Interviewer: The starting design is a 69-residue minibinder: KKYKVKIYVIPKSEDEKSDLEKLFKKLNMKVEFEDGNYLFDDRLSKKEIKKVFKALKKLKARFYIEIED

Its target is a YbhB/YbcL family Raf kinase inhibitor-like protein from Hyphomicrobiales: MAFTLTSPAFANGALLPSRYARHGENLSPPLAWSNPPPDTRSFVLILEDPDAPAPSFRHWVIYDIPHERRHLPEGGSSGAAVEGLPHAVNGFRNAHYDGPAPPPGDPPHTYRFRLLALGIAHLGLDGQPSAAQVWDVARENILSEAELTATFRR

Folding the sequences together gives this model.
Amino acid sequence: MAFTLTSPAFANGALLPSRYARHGENLSPPLAWSNPPPDTRSFVLILEDPDAPAPSFRHWVIYDIPHERRHLPEGGSSGAAVEGLPHAVNGFRNAHYDGPAPPPGDPPHTYRFRLLALGIAHLGLDGQPSAAQVWDVARENILSEAELTATFRR
Amino acid sequence: KKYKVKIYVIPKSEDEKSDLEKLFKKLNMKVEFEDGNYLFDDRLSKKEIKKVFKALKKLKARFYIEIED
Repeated sequence: MAFTLTSPAFANGALLPSRYARHGENLSPPLAWSNPPPDTRSFVLILEDPDAPAPSFRHWVIYDIPHERRHLPEGGSSGAAVEGLPHAVNGFRNAHYDGPAPPPGDPPHTYRFRLLALGIAHLGLDGQPSAAQVWDVARENILSEAELTATFRR
Repeated sequence: KKYKVKIYVIPKSEDEKSDLEKLFKKLNMKVEFEDGNYLFDDRLSKKEIKKVFKALKKLKARFYIEIED
């Protein structure tokens, strides 16, 4: 059984609905996952607009997600309504979800939702960490990764 | 007329960081670098916005732009 990340709001590789885009409603999309490794102690979720080989621009970073969690609700990371899960500071300088915002006239950008199953329960980060600080600790503890992609253009 | 403009420029390499910093100086753009990207947050006229947009596109820079009012 594969570790799988899905959304009830869009299919893998599909156009991201505009309500989840930064200039739309900027709502965090709902996510669901199944079959994490049995030794999973926590998850990290990252939304990025990656171009190889350049560093990724990260739109959404949640860390220390409890190992029993199997879903995130729509809007749970949106502005002042952020639920009790810890968020890192994203590329827009906010500790919440900020959706796709490609320049007008660009071709569609690909966005990757990466769910990292970790062998540790907590990253041990204090205060308000950056996305890079979360990644630096998380990458050393990955048991498995699930991916969901979407595209968006303005 | 001036608009509030935020531009987030993501360098792809150290060489591109150097090229971007030269461009920012040439265009008299005051930027802050944090968490892997440059942030420009100021008021610009429509003409200035077009100039900055053109320059970033010419460098094939990766960027996000937000314009208000």

How does the binder sit?

Designer: Every structure and outcome here is a computed prediction, not an assay result. The binder lies against the target's loops. Its Tyr64 nestles among target Phe57, His59, Phe92, Ala101 and Pro102. Binder Glu34, Lys57, Arg62 and Glu66 form salt bridges with target Arg93, Asp106, Asp49/Asp51 and Arg22, respectively.

Interviewer: Does the E32S/F53V variant retain, exceed or fall short of the starting design's binding?

Designer: It is predicted to retain it. Binder position 32 only grazes target Arg93 either way, and valine gives up Phe53's faint contact with target Pro103 and Pro104, so little seems at stake. The starting design remains the parent sequence.

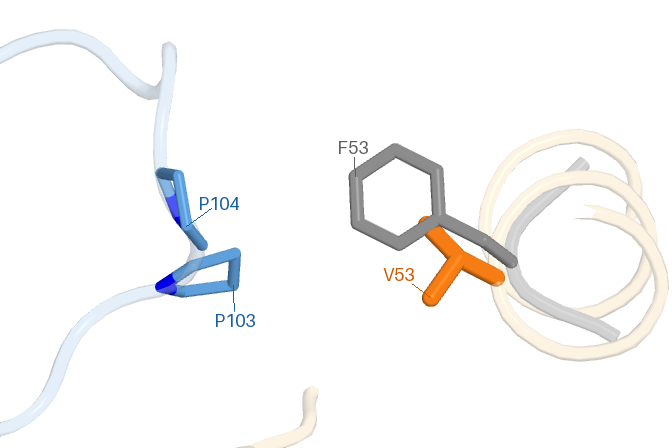
F53V beside target Pro103 and Pro104, with the old side chain gray, the new one orange and target residues blue. These views use one predicted model apiece and draw its polar contacts as dashes; some don't hold up in repeat predictions, and the text doesn't count them.

Interviewer: Does E32A/Y64D give the target a stronger partner than the parent sequence?

Designer: No, a weaker one is predicted, with no reliable pose, and it is dropped. Aspartate probably cannot replace binder Tyr64's ring against target Phe57 and Phe92, though E32A may contribute.

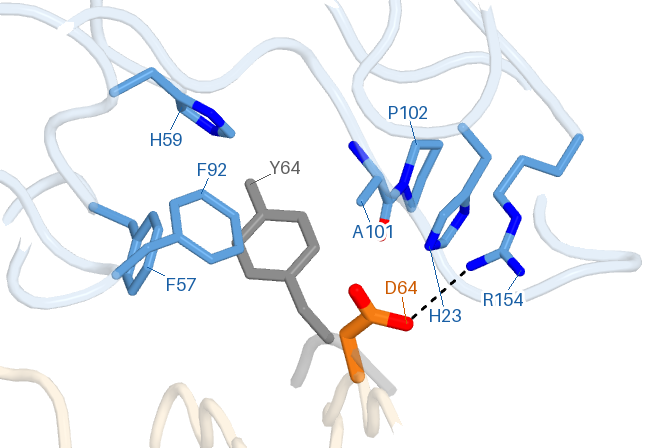
Y64D among target Phe57, His59, Phe92 and Ala101.

Interviewer: Estimate whether K12I/E34D improves, impairs or maintains binding.

Designer: It likely maintains predicted binding, though the pose is uncertain. Binder Lys12 has no steady contact to lose, and whether Asp34 keeps Glu34's salt bridge to target Arg93 is unclear. The parent sequence stays.

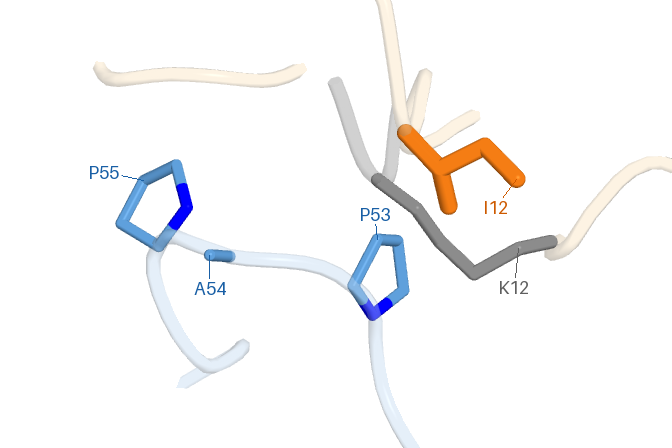
K12I near target Pro53, Ala54 and Pro55.

Interviewer: How does E34Q/R62W/Y64I compare with the parent sequence?

Designer: It exceeds it in predicted binding and replaces it. Binder Trp62 trades arginine's salt bridges for packing against target Asp49, Ala52, Pro53 and Phe57. Binder Ile64 loses tyrosine's hydrogen bonds but still meets target Phe57, Phe92 and Ala101, while Gln34 only brushes target Arg93. Nonpolar packing may outweigh the lost polar bonds, but no single substitution can take the credit.

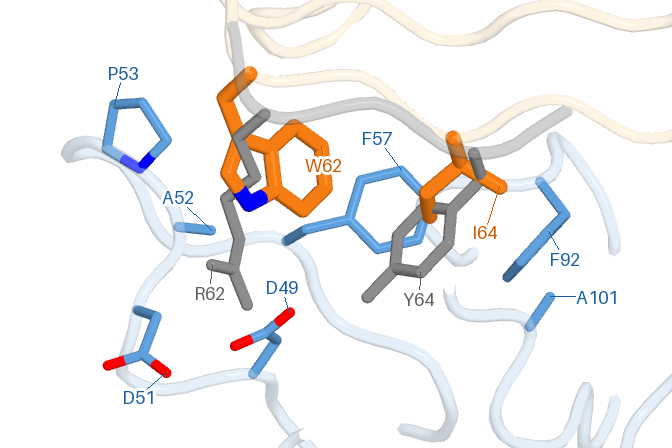
Y64I and R62W with target Asp49, Pro53, Phe57 and Phe92.

Interviewer: Would L39W/E66Q make a stronger partner?

Designer: No, a far weaker one in the prediction, without a dependable pose, so it is set aside. Tryptophan may be too bulky where binder Leu39 meets target Arg93, and glutamine lacks the charge that pairs binder Glu66 with target Arg22.

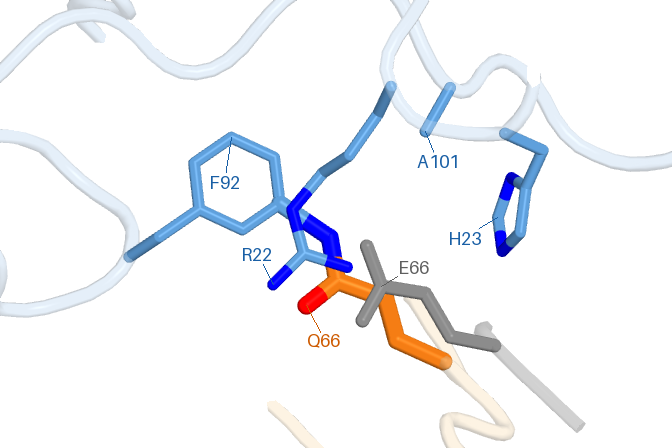
E66Q beside target Arg22, His23 and Phe92.

Interviewer: What is your estimate for P11I/Y38V?

Designer: It is expected to impair binding severely and is dropped. The pose is unresolved, and contacts explain little: binder Pro11 only skims target Pro53, and binder Tyr38 has no steady target contact. They may support the binder's own shape.

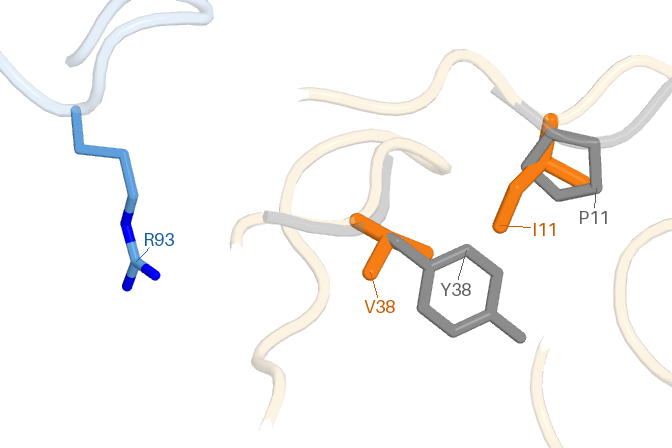
P11I and Y38V with target Arg93.

Interviewer: Does G36V/L39M retain, exceed or fall short of the parent sequence's binding?

Designer: It retains it, as modelled, and is not carried forward. Binder Val36 meets target Pro55 more fully than glycine, and Met39 lies against target Arg93 as leucine does. Binder Asn37 gains a hydrogen bond while Tyr8 loses target Phe57, perhaps an even trade.

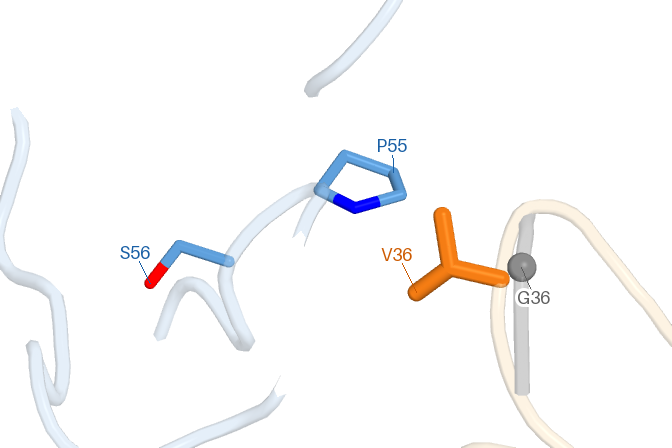
G36V beside target Pro55 and Ser56.

Interviewer: Does E32D/D35L give the target a stronger partner?

Designer: Yes, a stronger one is predicted, and it becomes the parent sequence. Binder Asp32 forms a salt bridge with target Arg93, which glutamate hardly touches. Binder Leu35 rests against that arginine, replacing aspartate's marginal contacts, and Asn37 gains a hydrogen bond to target Gly91's backbone. Arginine offers both a charged tip and a hydrocarbon stem, which may suit this pair.

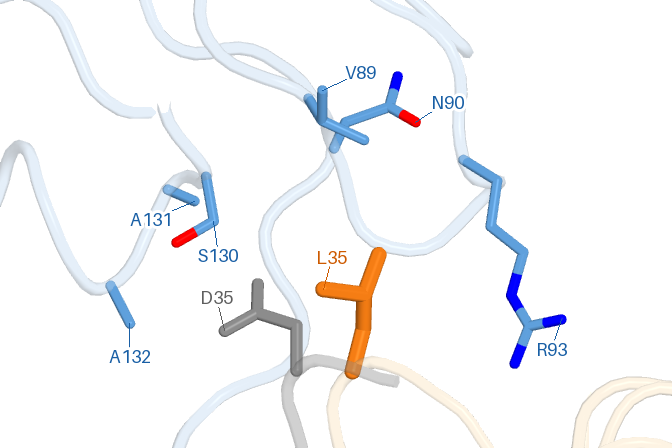
D35L with target Val89, Asn90, Arg93 and Ser130 through Ala132.

Interviewer: Estimate the effect of I10Y/E66Y.

Designer: It likely impairs predicted binding greatly, leaving no trustworthy pose, and is discarded. Tyrosine may crowd binder Ile10's place against target Pro53 and Phe57, and it cannot reproduce binder Glu66's salt bridge to target Arg22.

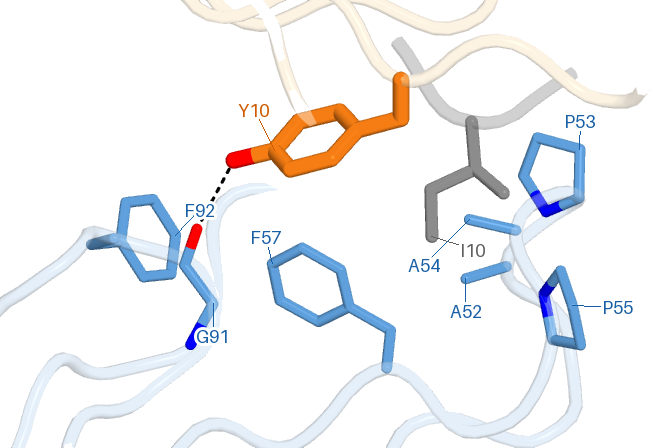
I10Y among target Pro53, Phe57 and Phe92.

Interviewer: Where does K6E/F53Y stand against the parent sequence?

Designer: Its computed binding exceeds it, so both substitutions are kept. Binder Lys6 puts a positive charge near target Arg22, and glutamate turns that likely repulsion into a salt bridge. Where binder Phe53 leans on target Pro104, tyrosine hydrogen-bonds to that proline's backbone. Either could help.

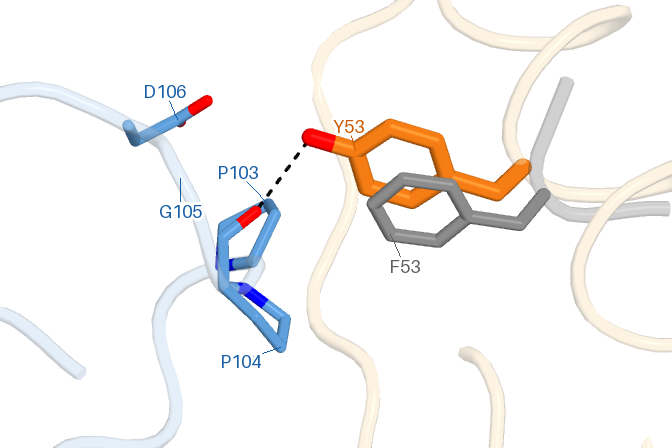
F53Y beside target Pro103, Pro104, Gly105 and Asp106.

Interviewer: Is F63I/E66D a stronger partner?

Designer: No, a weaker one by prediction, so the parent sequence stays. Binder Ile63 still touches target Pro103, while position 66 trades target His23 and a bridge to Arg154 for a bridge to Arg22. Binder Trp62 loses its hydrogen bond to target Asp49 and its contact with Phe57, which may explain the decline.

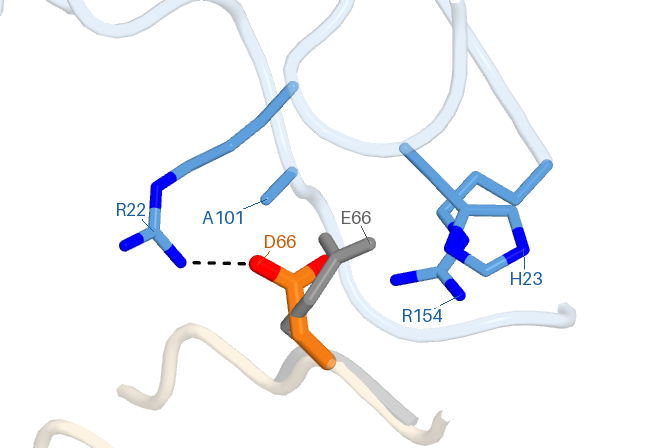
E66D with target Arg22, His23, Ala101 and Arg154.

Interviewer: Does D32E/F63W improve, impair or maintain binding?

Designer: It is expected to impair it sharply and is not kept. Binder Trp63 still meets target Pro103, but Glu32 loses the bridge to target Arg93, and binder Trp62 loses its hydrogen bond to target Asp49. Matching charge at position 32 is apparently not enough to hold that bridge.

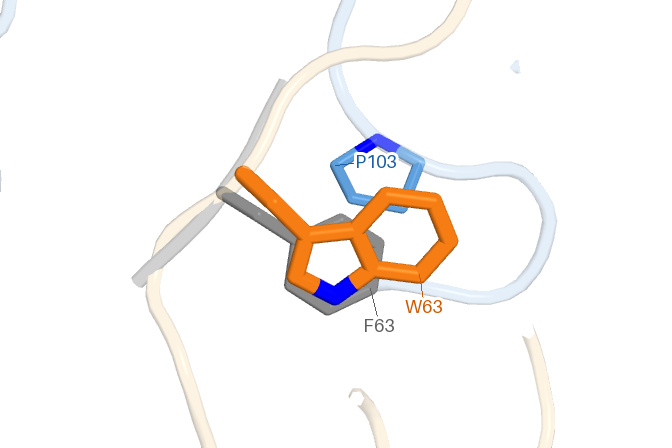
F63W beside target Pro103.

Interviewer: Determine whether I65M/E66D retains, exceeds or falls short of the parent sequence's binding.

Designer: It far exceeds it in the prediction and becomes the parent sequence. Binder Met65 extends isoleucine's contact with target Pro103 to Pro104, and swaps a backbone hydrogen bond to target Arg154 for one with Ala101's backbone. Binder Asp66 bridges target Arg22 as well as Arg154. Binder Tyr53 moves its hydrogen bond to target Asp106. Since E66D also appears in a variant that fares worse, its value may depend on its neighbours.

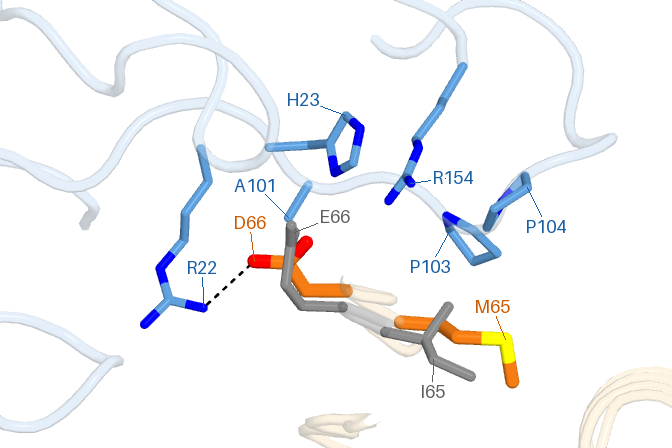
E66D and I65M with target Arg22, Ala101, Pro103, Pro104 and Arg154.

Interviewer: Does W62E/D66T offer a stronger partner?

Designer: No, a much weaker one is predicted, and it is dropped. The pose shifts: binder Glu62 lies by target Ala54 and Pro55 instead of tryptophan's site, possibly repelled by target Asp49. Binder Thr66, being neutral, loses aspartate's salt bridges.

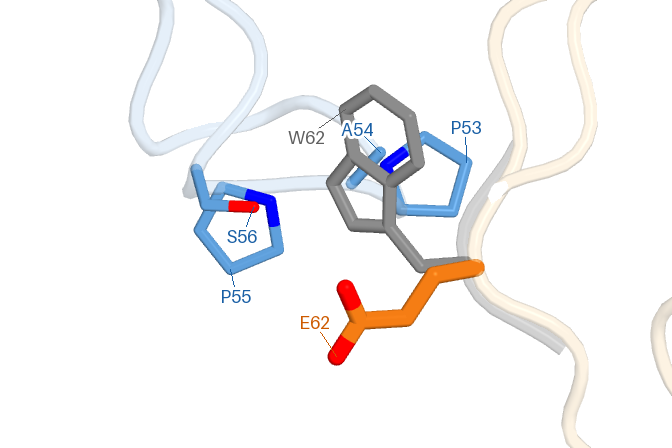
W62E near target Pro53 through Ser56, with the old binder laid onto the new pose.

Interviewer: What would you estimate for M65L/D66E?

Designer: It likely impairs modelled binding, so the parent sequence holds. Binder Leu65 keeps methionine's contacts, whereas Glu66 bridges target Arg22 but no longer Arg154. That loss is a plausible cause despite new contacts with target His23, though leucine may matter too.

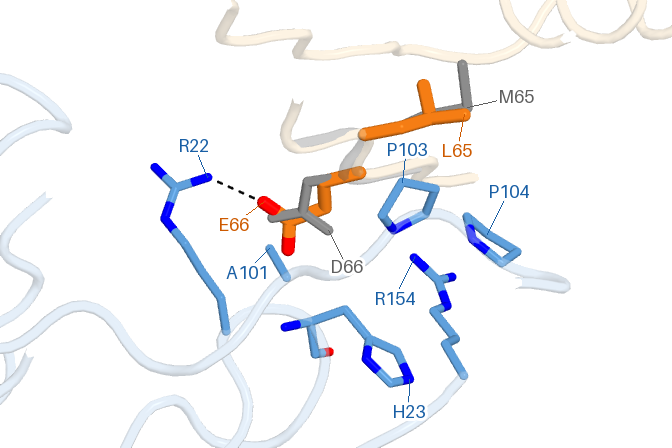
D66E and M65L with target Arg22, His23, Pro103 and Arg154.

Interviewer: Does Y8F/Y53N retain, exceed or fall short of the parent sequence's binding?

Designer: It is predicted to fall short and is not kept. Binder Phe8 preserves tyrosine's contacts with target Phe57 and Phe92. Binder Asn53 bonds to target Pro104's backbone but gives up Pro103 and Asp106, and binder Trp62 loses its hydrogen bond to target Asp49. Those losses may outweigh the gains.

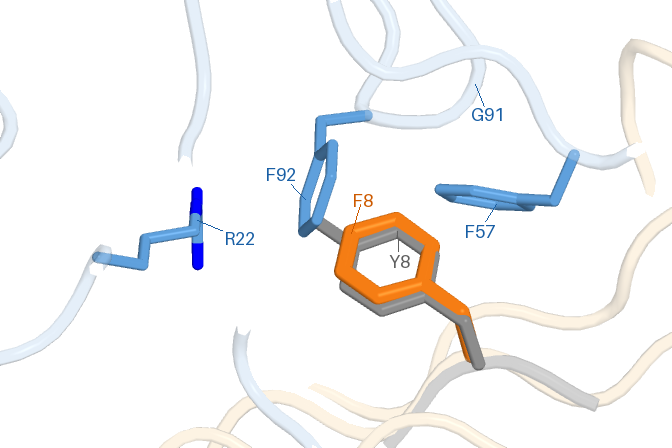
Y8F among target Arg22, Phe57, Gly91 and Phe92.

Interviewer: Which design is best overall?

Designer: The one carrying K6E/E32D/Q34's predecessor change E34Q, together with D35L/F53Y/R62W/Y64I/I65M/E66D. It has a confidently modelled interface and is predicted to bind far better than the start: KKYKVEIYVIPKSEDEKSDLEKLFKKLNMKVDFQLGNYLFDDRLSKKEIKKVYKALKKLKAWFIMDIED

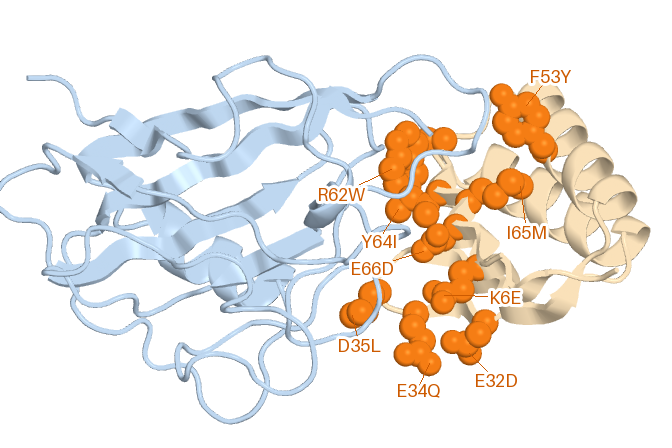
The final complex, with the target pale blue, the binder pale orange and side chains that differ from the start as orange spheres.

Interviewer: What does this target want from a binder?

Designer: The substitutions come in groups, so individual roles are inferred. The predictions favor nonpolar cover for target Pro53, Phe57 and Phe92, supplied by binder Tyr8, Ile10, Trp62 and Ile64. Binder Tyr53, Phe63, Met65 and Ile67 similarly cover target Pro103 and Pro104.

Around that packing, they favor acids facing the target's arginines: binder Glu6 for Arg22, a short Asp66 for Arg22 and Arg154, and Asp32 for Arg93, with binder Leu35 and Leu39 alongside. They disfavor variants that put acids at binder position 62 or 64, remove the charge at 66, add bulk at 10 or 39, replace Phe63, or change Pro11 and Tyr38 together.